Interviewer: The target is the bacterial small ribosomal subunit protein bS18: MKRDRRRSRRRVCSFCVDKVEHVDYKDVGKLRRYITERGKILPRRISGNCAKHQRQVTIAIKRARMIALLPYTAE

The starting nanobody, numbered sequentially along its chain, is: QVQLVQSGGGLVQAGGSLRLSCAASVRLDSFALMGWYRQAPGKQRELVADISVDGSTLYADSGKGRFTISRDNAKNTVYLQMNRLKPEDTAVYYCHADGFDDIDDIAWGQGTQVTVSS

Predicted starting complex, target first:
Amino acid sequence: MKRDRRRSRRRVCSFCVDKVEHVDYKDVGKLRRYITERGKILPRRISGNCAKHQRQVTIAIKRARMIALLPYTAE
Amino acid sequence: QVQLVQSGGGLVQAGGSLRLSCAASVRLDSFALMGWYRQAPGKQRELVADISVDGSTLYADSGKGRFTISRDNAKNTVYLQMNRLKPEDTAVYYCHADGFDDIDDIAWGQGTQVTVSS
């Protein structure tokens, strides 16, 4: 009823903590943290990324897929 | 269904220039990435360039310094300016657009032939 709400917090945006200005599409090790085993991009509620970095992660993953550094979603 | 309509290809002598256009049926800010692939006879399709919704660009080494990708949001069109063309640039060029969601919403243009004669 009252208060709370001390449920666990969602993940903090690691890109913000590390002061990342632009997400590097070539850093496949880091990008793999944000895709599932089947290659789907994690949604923000799971990734913990802020809106800005989630957009950049999405762009970076899609670029990496385009040059075959990361897989497309398997159906 | 998103449609991408390409124009601007053709035959040009080496050293010449061409500008490829790709017009989308929806606003360009609907896409995370738009860009161009090419496929020469007997070769695999390869990335040429892309541009993100944020304006950042990526160029493959084969065209770096000679090709410029740009977008005109008012016309829903992405352009690839190709300068100092070489016979090795001869290929069918395909425009593509990829949305923000992780679903199969990649759209492809119909392809346009670029032929560079020596």

Designer: All the structures and outcomes here are predictions from models, with no experimental test behind them.

Interviewer: The first candidate is D102Q, in the binder's CDR3. D102 lies against target K40 and I41, hydrogen-bonds to the I41 backbone and forms a salt bridge with target R65. Would it outcompete the starting design?

Designer: Plausibly not; the predictions put them level. Glutamine keeps the packing and the hydrogen bond but gives up the salt bridge, which suggests the charge is dispensable. The starting design remains the running best.

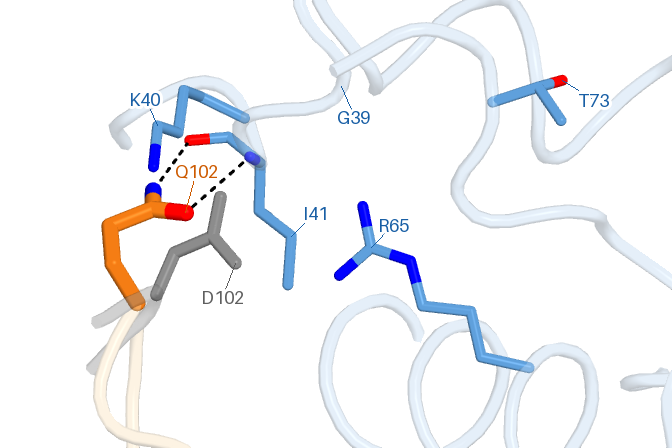
D102Q near target K40, I41 and R65, with the old side chain gray, the new one orange and target residues blue. Dashes in these pictures mark polar contacts in a single prediction; the text follows the consensus of the predictions, so the two can differ.

Interviewer: Also in CDR3, G99 hydrogen-bonds through its backbone to target K62. Does G99L tend to improve or spoil binding?

Designer: It seems to do neither in the model, so glycine stays. Leucine makes the same backbone bond, and small gains and losses in packing elsewhere may cancel.

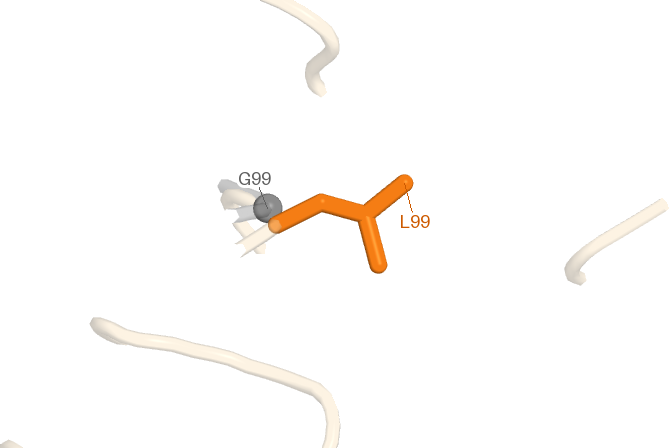
G99L, with no target residue near enough to draw.

Interviewer: In CDR2, S56 hydrogen-bonds to target R63 through both backbone and side chain. What does S56A do to the strength of the complex?

Designer: It is predicted to weaken it, and no reliable binding arrangement emerges. Alanine lacks the hydroxyl, so I infer that R63 needs a polar partner here. Serine stays.

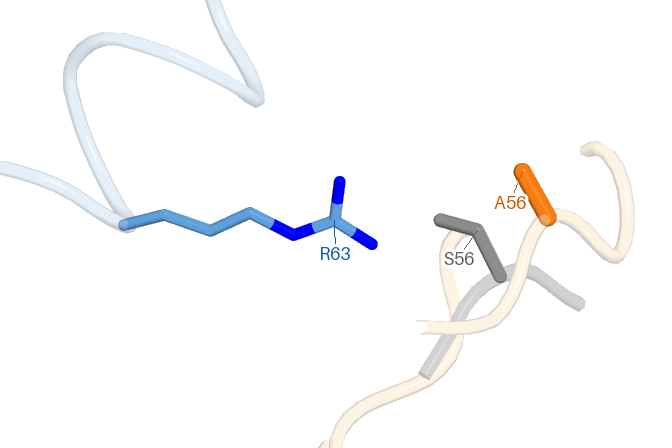
S56A beside target R63.

Interviewer: D102E lengthens the binder's acid that meets target K40, I41 and R65. Does it outperform the running best?

Designer: No, they are expected to perform alike, and it isn't kept. Glutamate retains only the K40 packing, while the backbone of binder I103 gains a hydrogen bond to target K62. The loop may be adjusting to compensate.

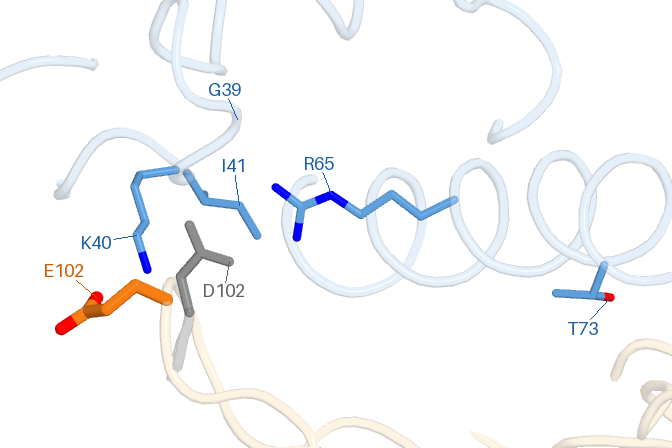
D102E near target K40, I41 and R65.

Interviewer: T57 in CDR2 only grazes target R63. Is binding stronger or weaker with T57A?

Designer: Neither; the predictions are about equal. Alanine is just as marginal a contact, so this side chain probably contributes little. We keep threonine.

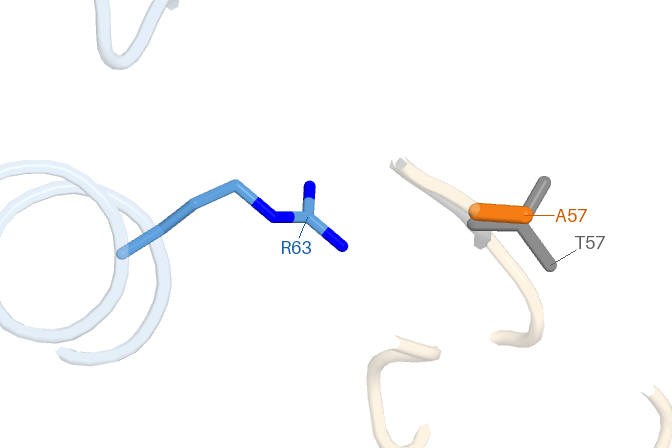
T57A beside target R63.

Interviewer: D98 in CDR3 rests against target K62 and forms a salt bridge with it. Would D98G outcompete the running best?

Designer: Plausibly not; they look evenly matched in the model, so D98 stays. Glycine makes no lasting contact and binder H96 loses target M66, but binder I103 gains a backbone bond to K62. With several backbone groups holding that lysine, the salt bridge may be expendable.

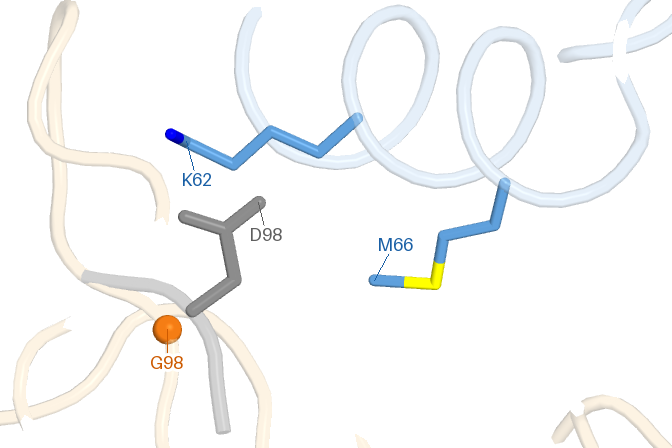
D98G near target K62 and M66.

Interviewer: G99W puts a large ring where the binder's glycine offers only its backbone to target K62. Does that help or hurt?

Designer: Neither, by prediction, and it isn't adopted. The backbone bond survives, and binder A32 now touches K62. Since glycine, leucine and tryptophan all fare alike, the side chain probably points away from the target.

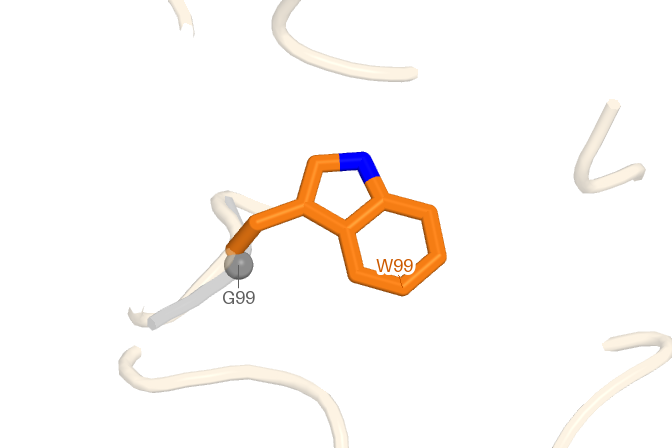
G99W, with no target residue within drawing range.

Interviewer: S52 in CDR2 sits against target I59. What does S52T do to the complex?

Designer: It strengthens it in the model and becomes the running best. Threonine still meets I59, and binder V53 and F100 now join it there, while binder L33 trades I59 for target M66. The extra methyl group plausibly gives a snugger fit around this hydrophobic spot on the target's helix.

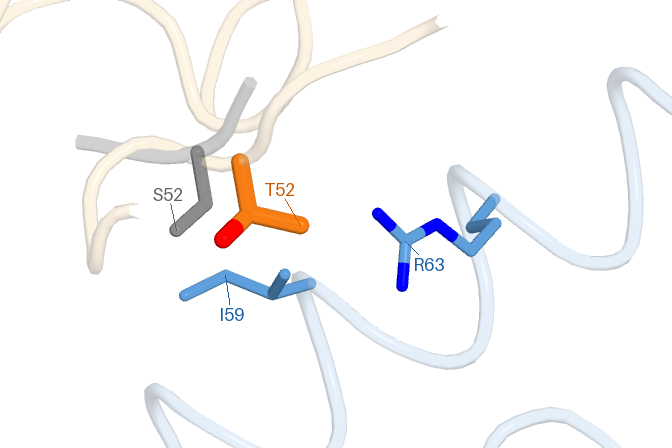
S52T near target I59 and R63.

Interviewer: Nearby in CDR2, D54 forms a salt bridge with target R55. Does D54I outperform the running best?

Designer: No, it is predicted to underperform badly, with no dependable placement on the target. Isoleucine cannot pair with arginine's charge, and its branched bulk may also suit this loop poorly. D54 stays.

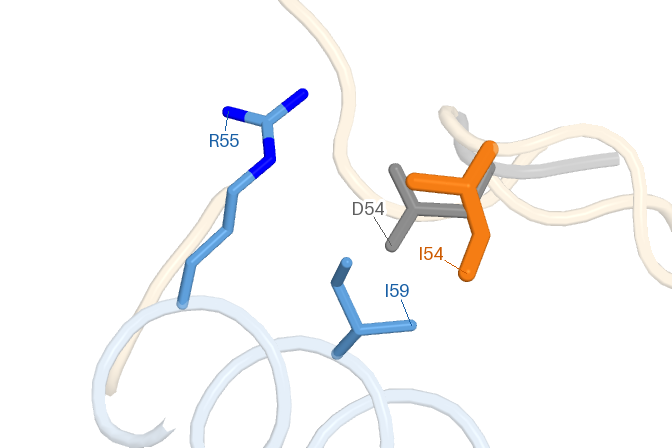
D54I laid onto the earlier design's pose, near target R55 and I59.

Interviewer: The next candidate combines S56D in CDR2 with H96W, D101E and D102N in CDR3. In the running best, S56 hydrogen-bonds to target R63, H96 touches target M66, the D101 backbone bonds to target K62, and D102 lies against target I41. Stronger or weaker?

Designer: Stronger, as predicted, and all four changes carry forward. D56 keeps the backbone bond and forms a salt bridge with R63. W96 covers M66, and E101 keeps the backbone bond to K62. N102 hydrogen-bonds to the I41 backbone through both its own backbone and its side chain. Binder L47 gains target I67, though some packing on M66 and I59 is lost. Charge pairing, a broader ring and the new hydrogen bonds could each help, but this candidate cannot separate them.

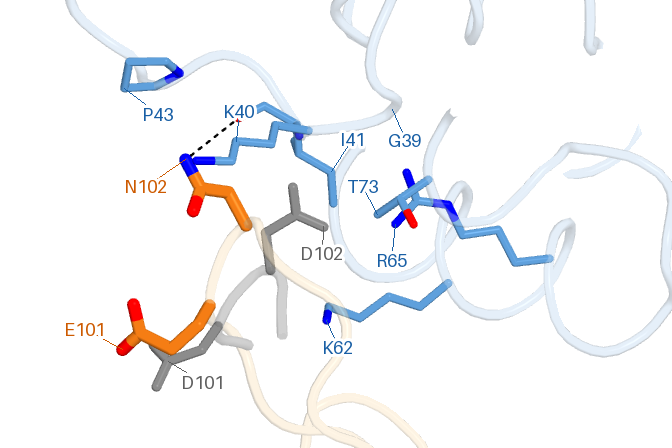
D102N and D101E near target K40, I41, K62 and R65.

Interviewer: D104 in CDR3 now has a salt bridge with target R65 and touches target Y72. Would D104A outcompete the running best?

Designer: Yes, the predictions suggest it would, and it becomes the running best. Alanine has no persistent contact with the target, so the contacts don't explain the gain. Perhaps removing a charge eases repulsion within this acidic loop.

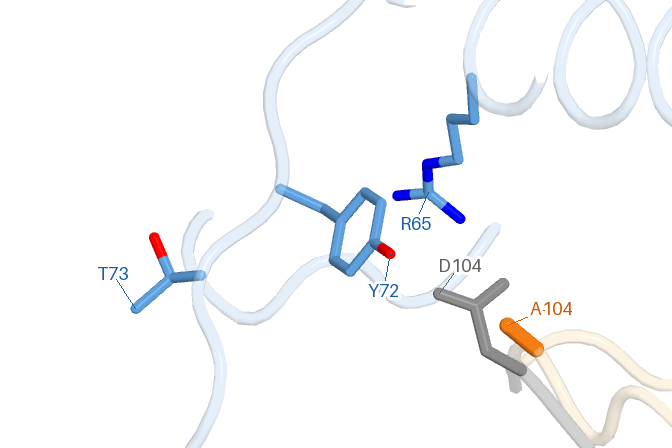
D104A near target R65 and Y72.

Interviewer: Binder N102 lies against target K40 and I41 and bonds backbone to backbone with I41. Does going back with N102D improve or spoil binding?

Designer: It tends to spoil it in the model, so asparagine stays. Aspartate keeps the I41 contacts and swaps packing on K40 for a salt bridge. A neutral amide may sit more comfortably against the target's backbone in this version of the loop, although glutamine gave no advantage in the starting design.

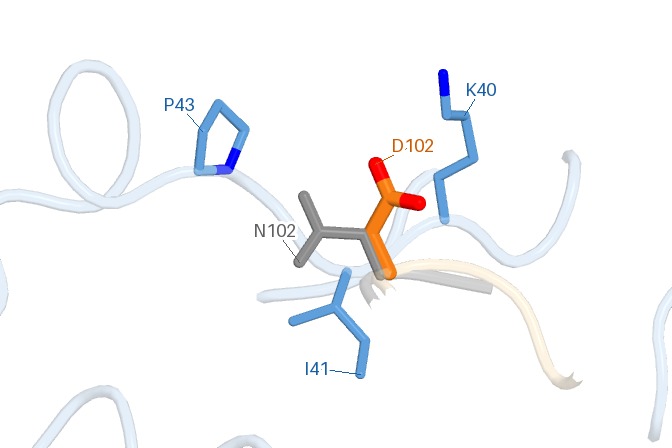
N102D near target K40, I41 and P43.

Interviewer: T52S is another reversal, at the CDR2 position that touches target I59. What does it do to the complex?

Designer: The computed effect is to weaken it, so we keep T52. Serine still reaches I59, but both comparisons now favor threonine, consistent with its methyl group improving the fit.

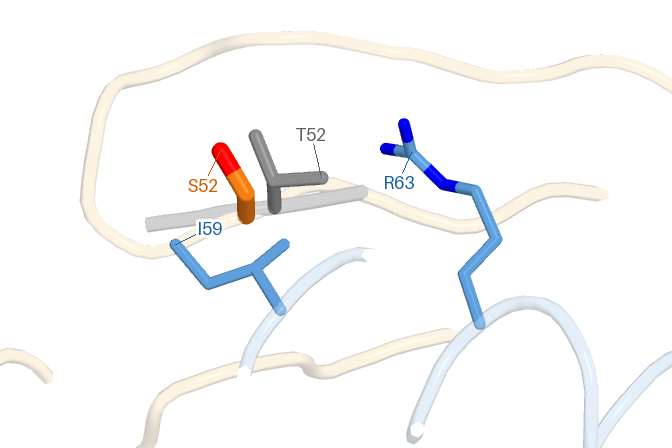
T52S near target I59 and R63.

Interviewer: Now take D50E and L58A in CDR2 with N102R and I106T in CDR3. D50 packs against target R63 and forms a salt bridge with it, and L58 touches target Y25, R63 and I67. N102 meets target K40 and I41, and I106 meets target M66. Does this candidate outperform the running best?

Designer: No, it is predicted to fall far behind, without a credible docked structure, and none of it is kept. It trims hydrophobic side chains, lengthens an acid and puts a positive charge near a lysine. Any of these could hurt, and this result doesn't say which.

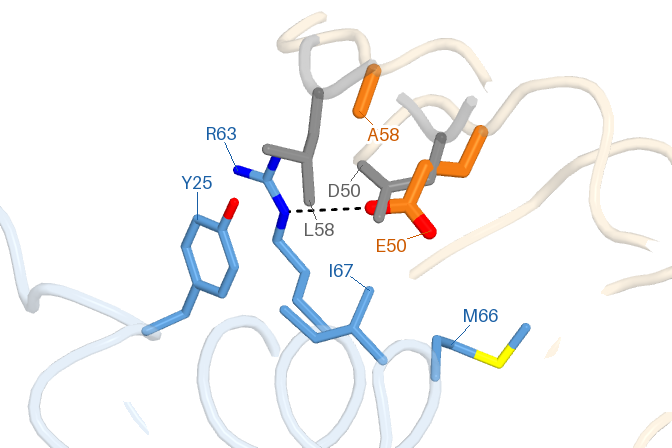
L58A and D50E near target Y25, R63, M66 and I67.

Interviewer: T57P puts proline at the CDR2 position that just brushes target R63. Stronger or weaker?

Designer: About equal in the model, so threonine stays. Proline hardly meets R63 either, and binder I103 gains a backbone bond to target K62. As with alanine, the position seems tolerant.

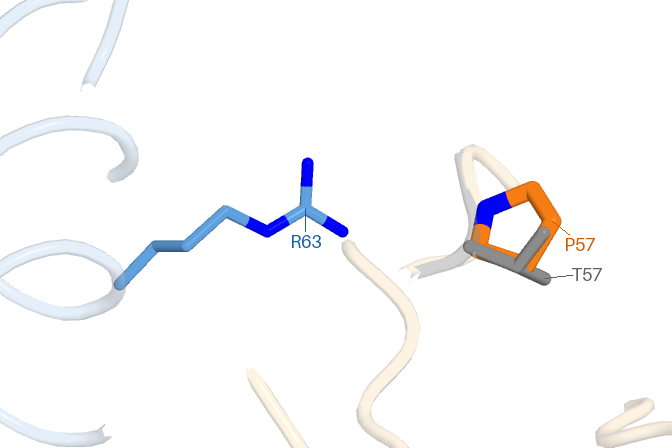
T57P beside target R63.

Interviewer: Consider L33Y in CDR1, T52I and L58N in CDR2, and D98Q in CDR3. L33 lies against target K62 and R63, T52 against target I59, and L58 against target Y25, R63 and I67. D98 pairs with K62. Would this candidate outcompete the running best?

Designer: No, it is expected to lose heavily, and the model finds no convincing way to seat it. Added bulk at 33 and 52, a polar group at 58 and the lost charge at 98 are all possible causes. The running best is unchanged.

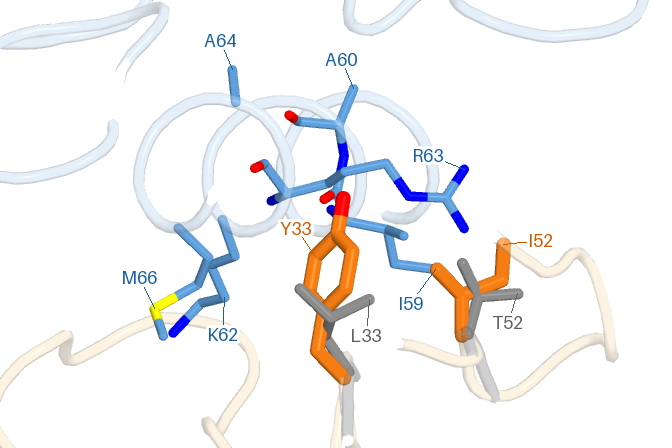
L33Y and T52I laid onto the earlier design's pose, near target I59, K62, R63 and M66.

Interviewer: What about D50E alone, lengthening the binder's aspartate that packs and pairs with target R63? Does it improve or spoil binding?

Designer: It spoils predicted binding severely, so D50 stays. Glutamate still forms the salt bridge but no longer packs against R63. The charge is the same, so I suspect the extra length disturbs a tight arrangement around that arginine. This change could be enough to explain the earlier combination containing it.

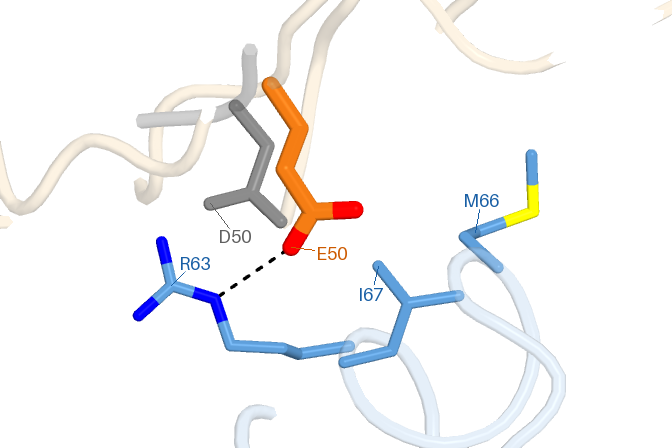
D50E near target R63, M66 and I67.

Interviewer: And L33Y alone, replacing the CDR1 leucine that rests against target K62 and R63? What does that do to the complex?

Designer: It greatly weakens the modelled complex, leaving no trustworthy arrangement, so leucine stays. Tyrosine is probably too large for the space against the helix. It too could account for the result of its earlier combination, leaving the accompanying changes unresolved.

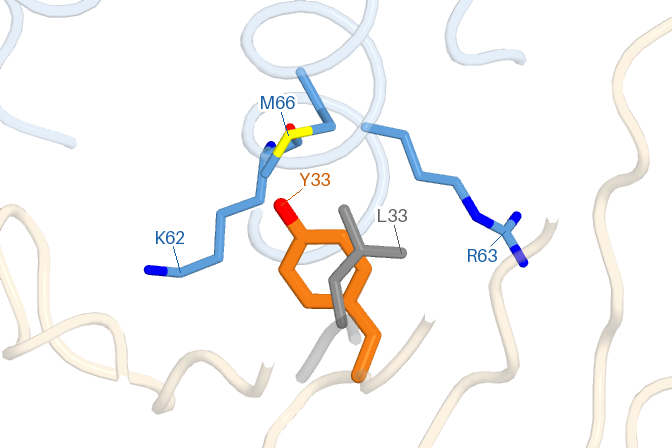
L33Y near target K62, R63 and M66.

Interviewer: Which design is best overall?

Designer: The one carrying S52T, S56D, H96W, D101E, D102N and D104A. It is predicted to bind far better than the start, with moderate confidence in its interface. Its sequence is: QVQLVQSGGGLVQAGGSLRLSCAASVRLDSFALMGWYRQAPGKQRELVADITVDGDTLYADSGKGRFTISRDNAKNTVYLQMNRLKPEDTAVYYCWADGFENIADIAWGQGTQVTVSS

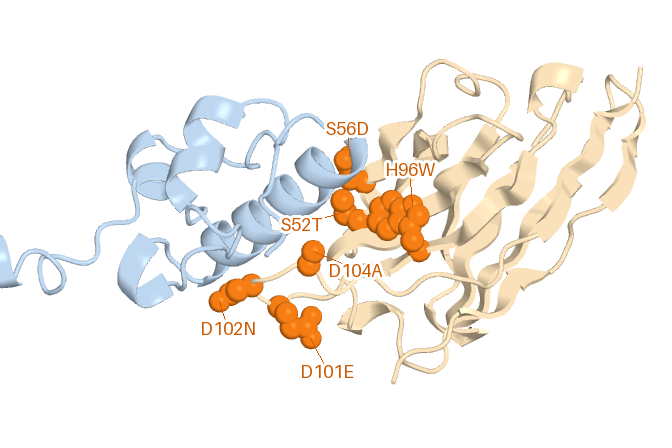
The final complex, with the target pale blue, the binder pale orange and side chains that differ from the start as orange spheres.

Interviewer: What does this target want from a binder?

Designer: The predictions favor a close fit along its helical face from R55 to I67, with acids placed against the arginines. Target R63 is central. It takes a short aspartate at binder position 50 and a hydrogen-bonding or acidic side chain at 56, while target R55 takes the aspartate at 54.

Around those pairs, the predictions favor leucine at binder position 33 and threonine at 52, the latter against target I59. Binder Y37, W96 and I106 cover target M66, and binder L47 and L58 cover target I67, though their individual contributions are untested. CDR3 holds target K62 largely through its backbone and does better with asparagine than aspartate at 102, beside target I41, and with alanine than aspartate at 104. Binder positions 57 and 99 look tolerant.

The changes to avoid, by these predictions, are a bulky ring at 33, a longer acid at 50 and nonpolar replacements at 54 or 56. Although the target is rich in positive charge, an extra salt bridge is no guarantee of better predicted binding: the acid's position and length matter.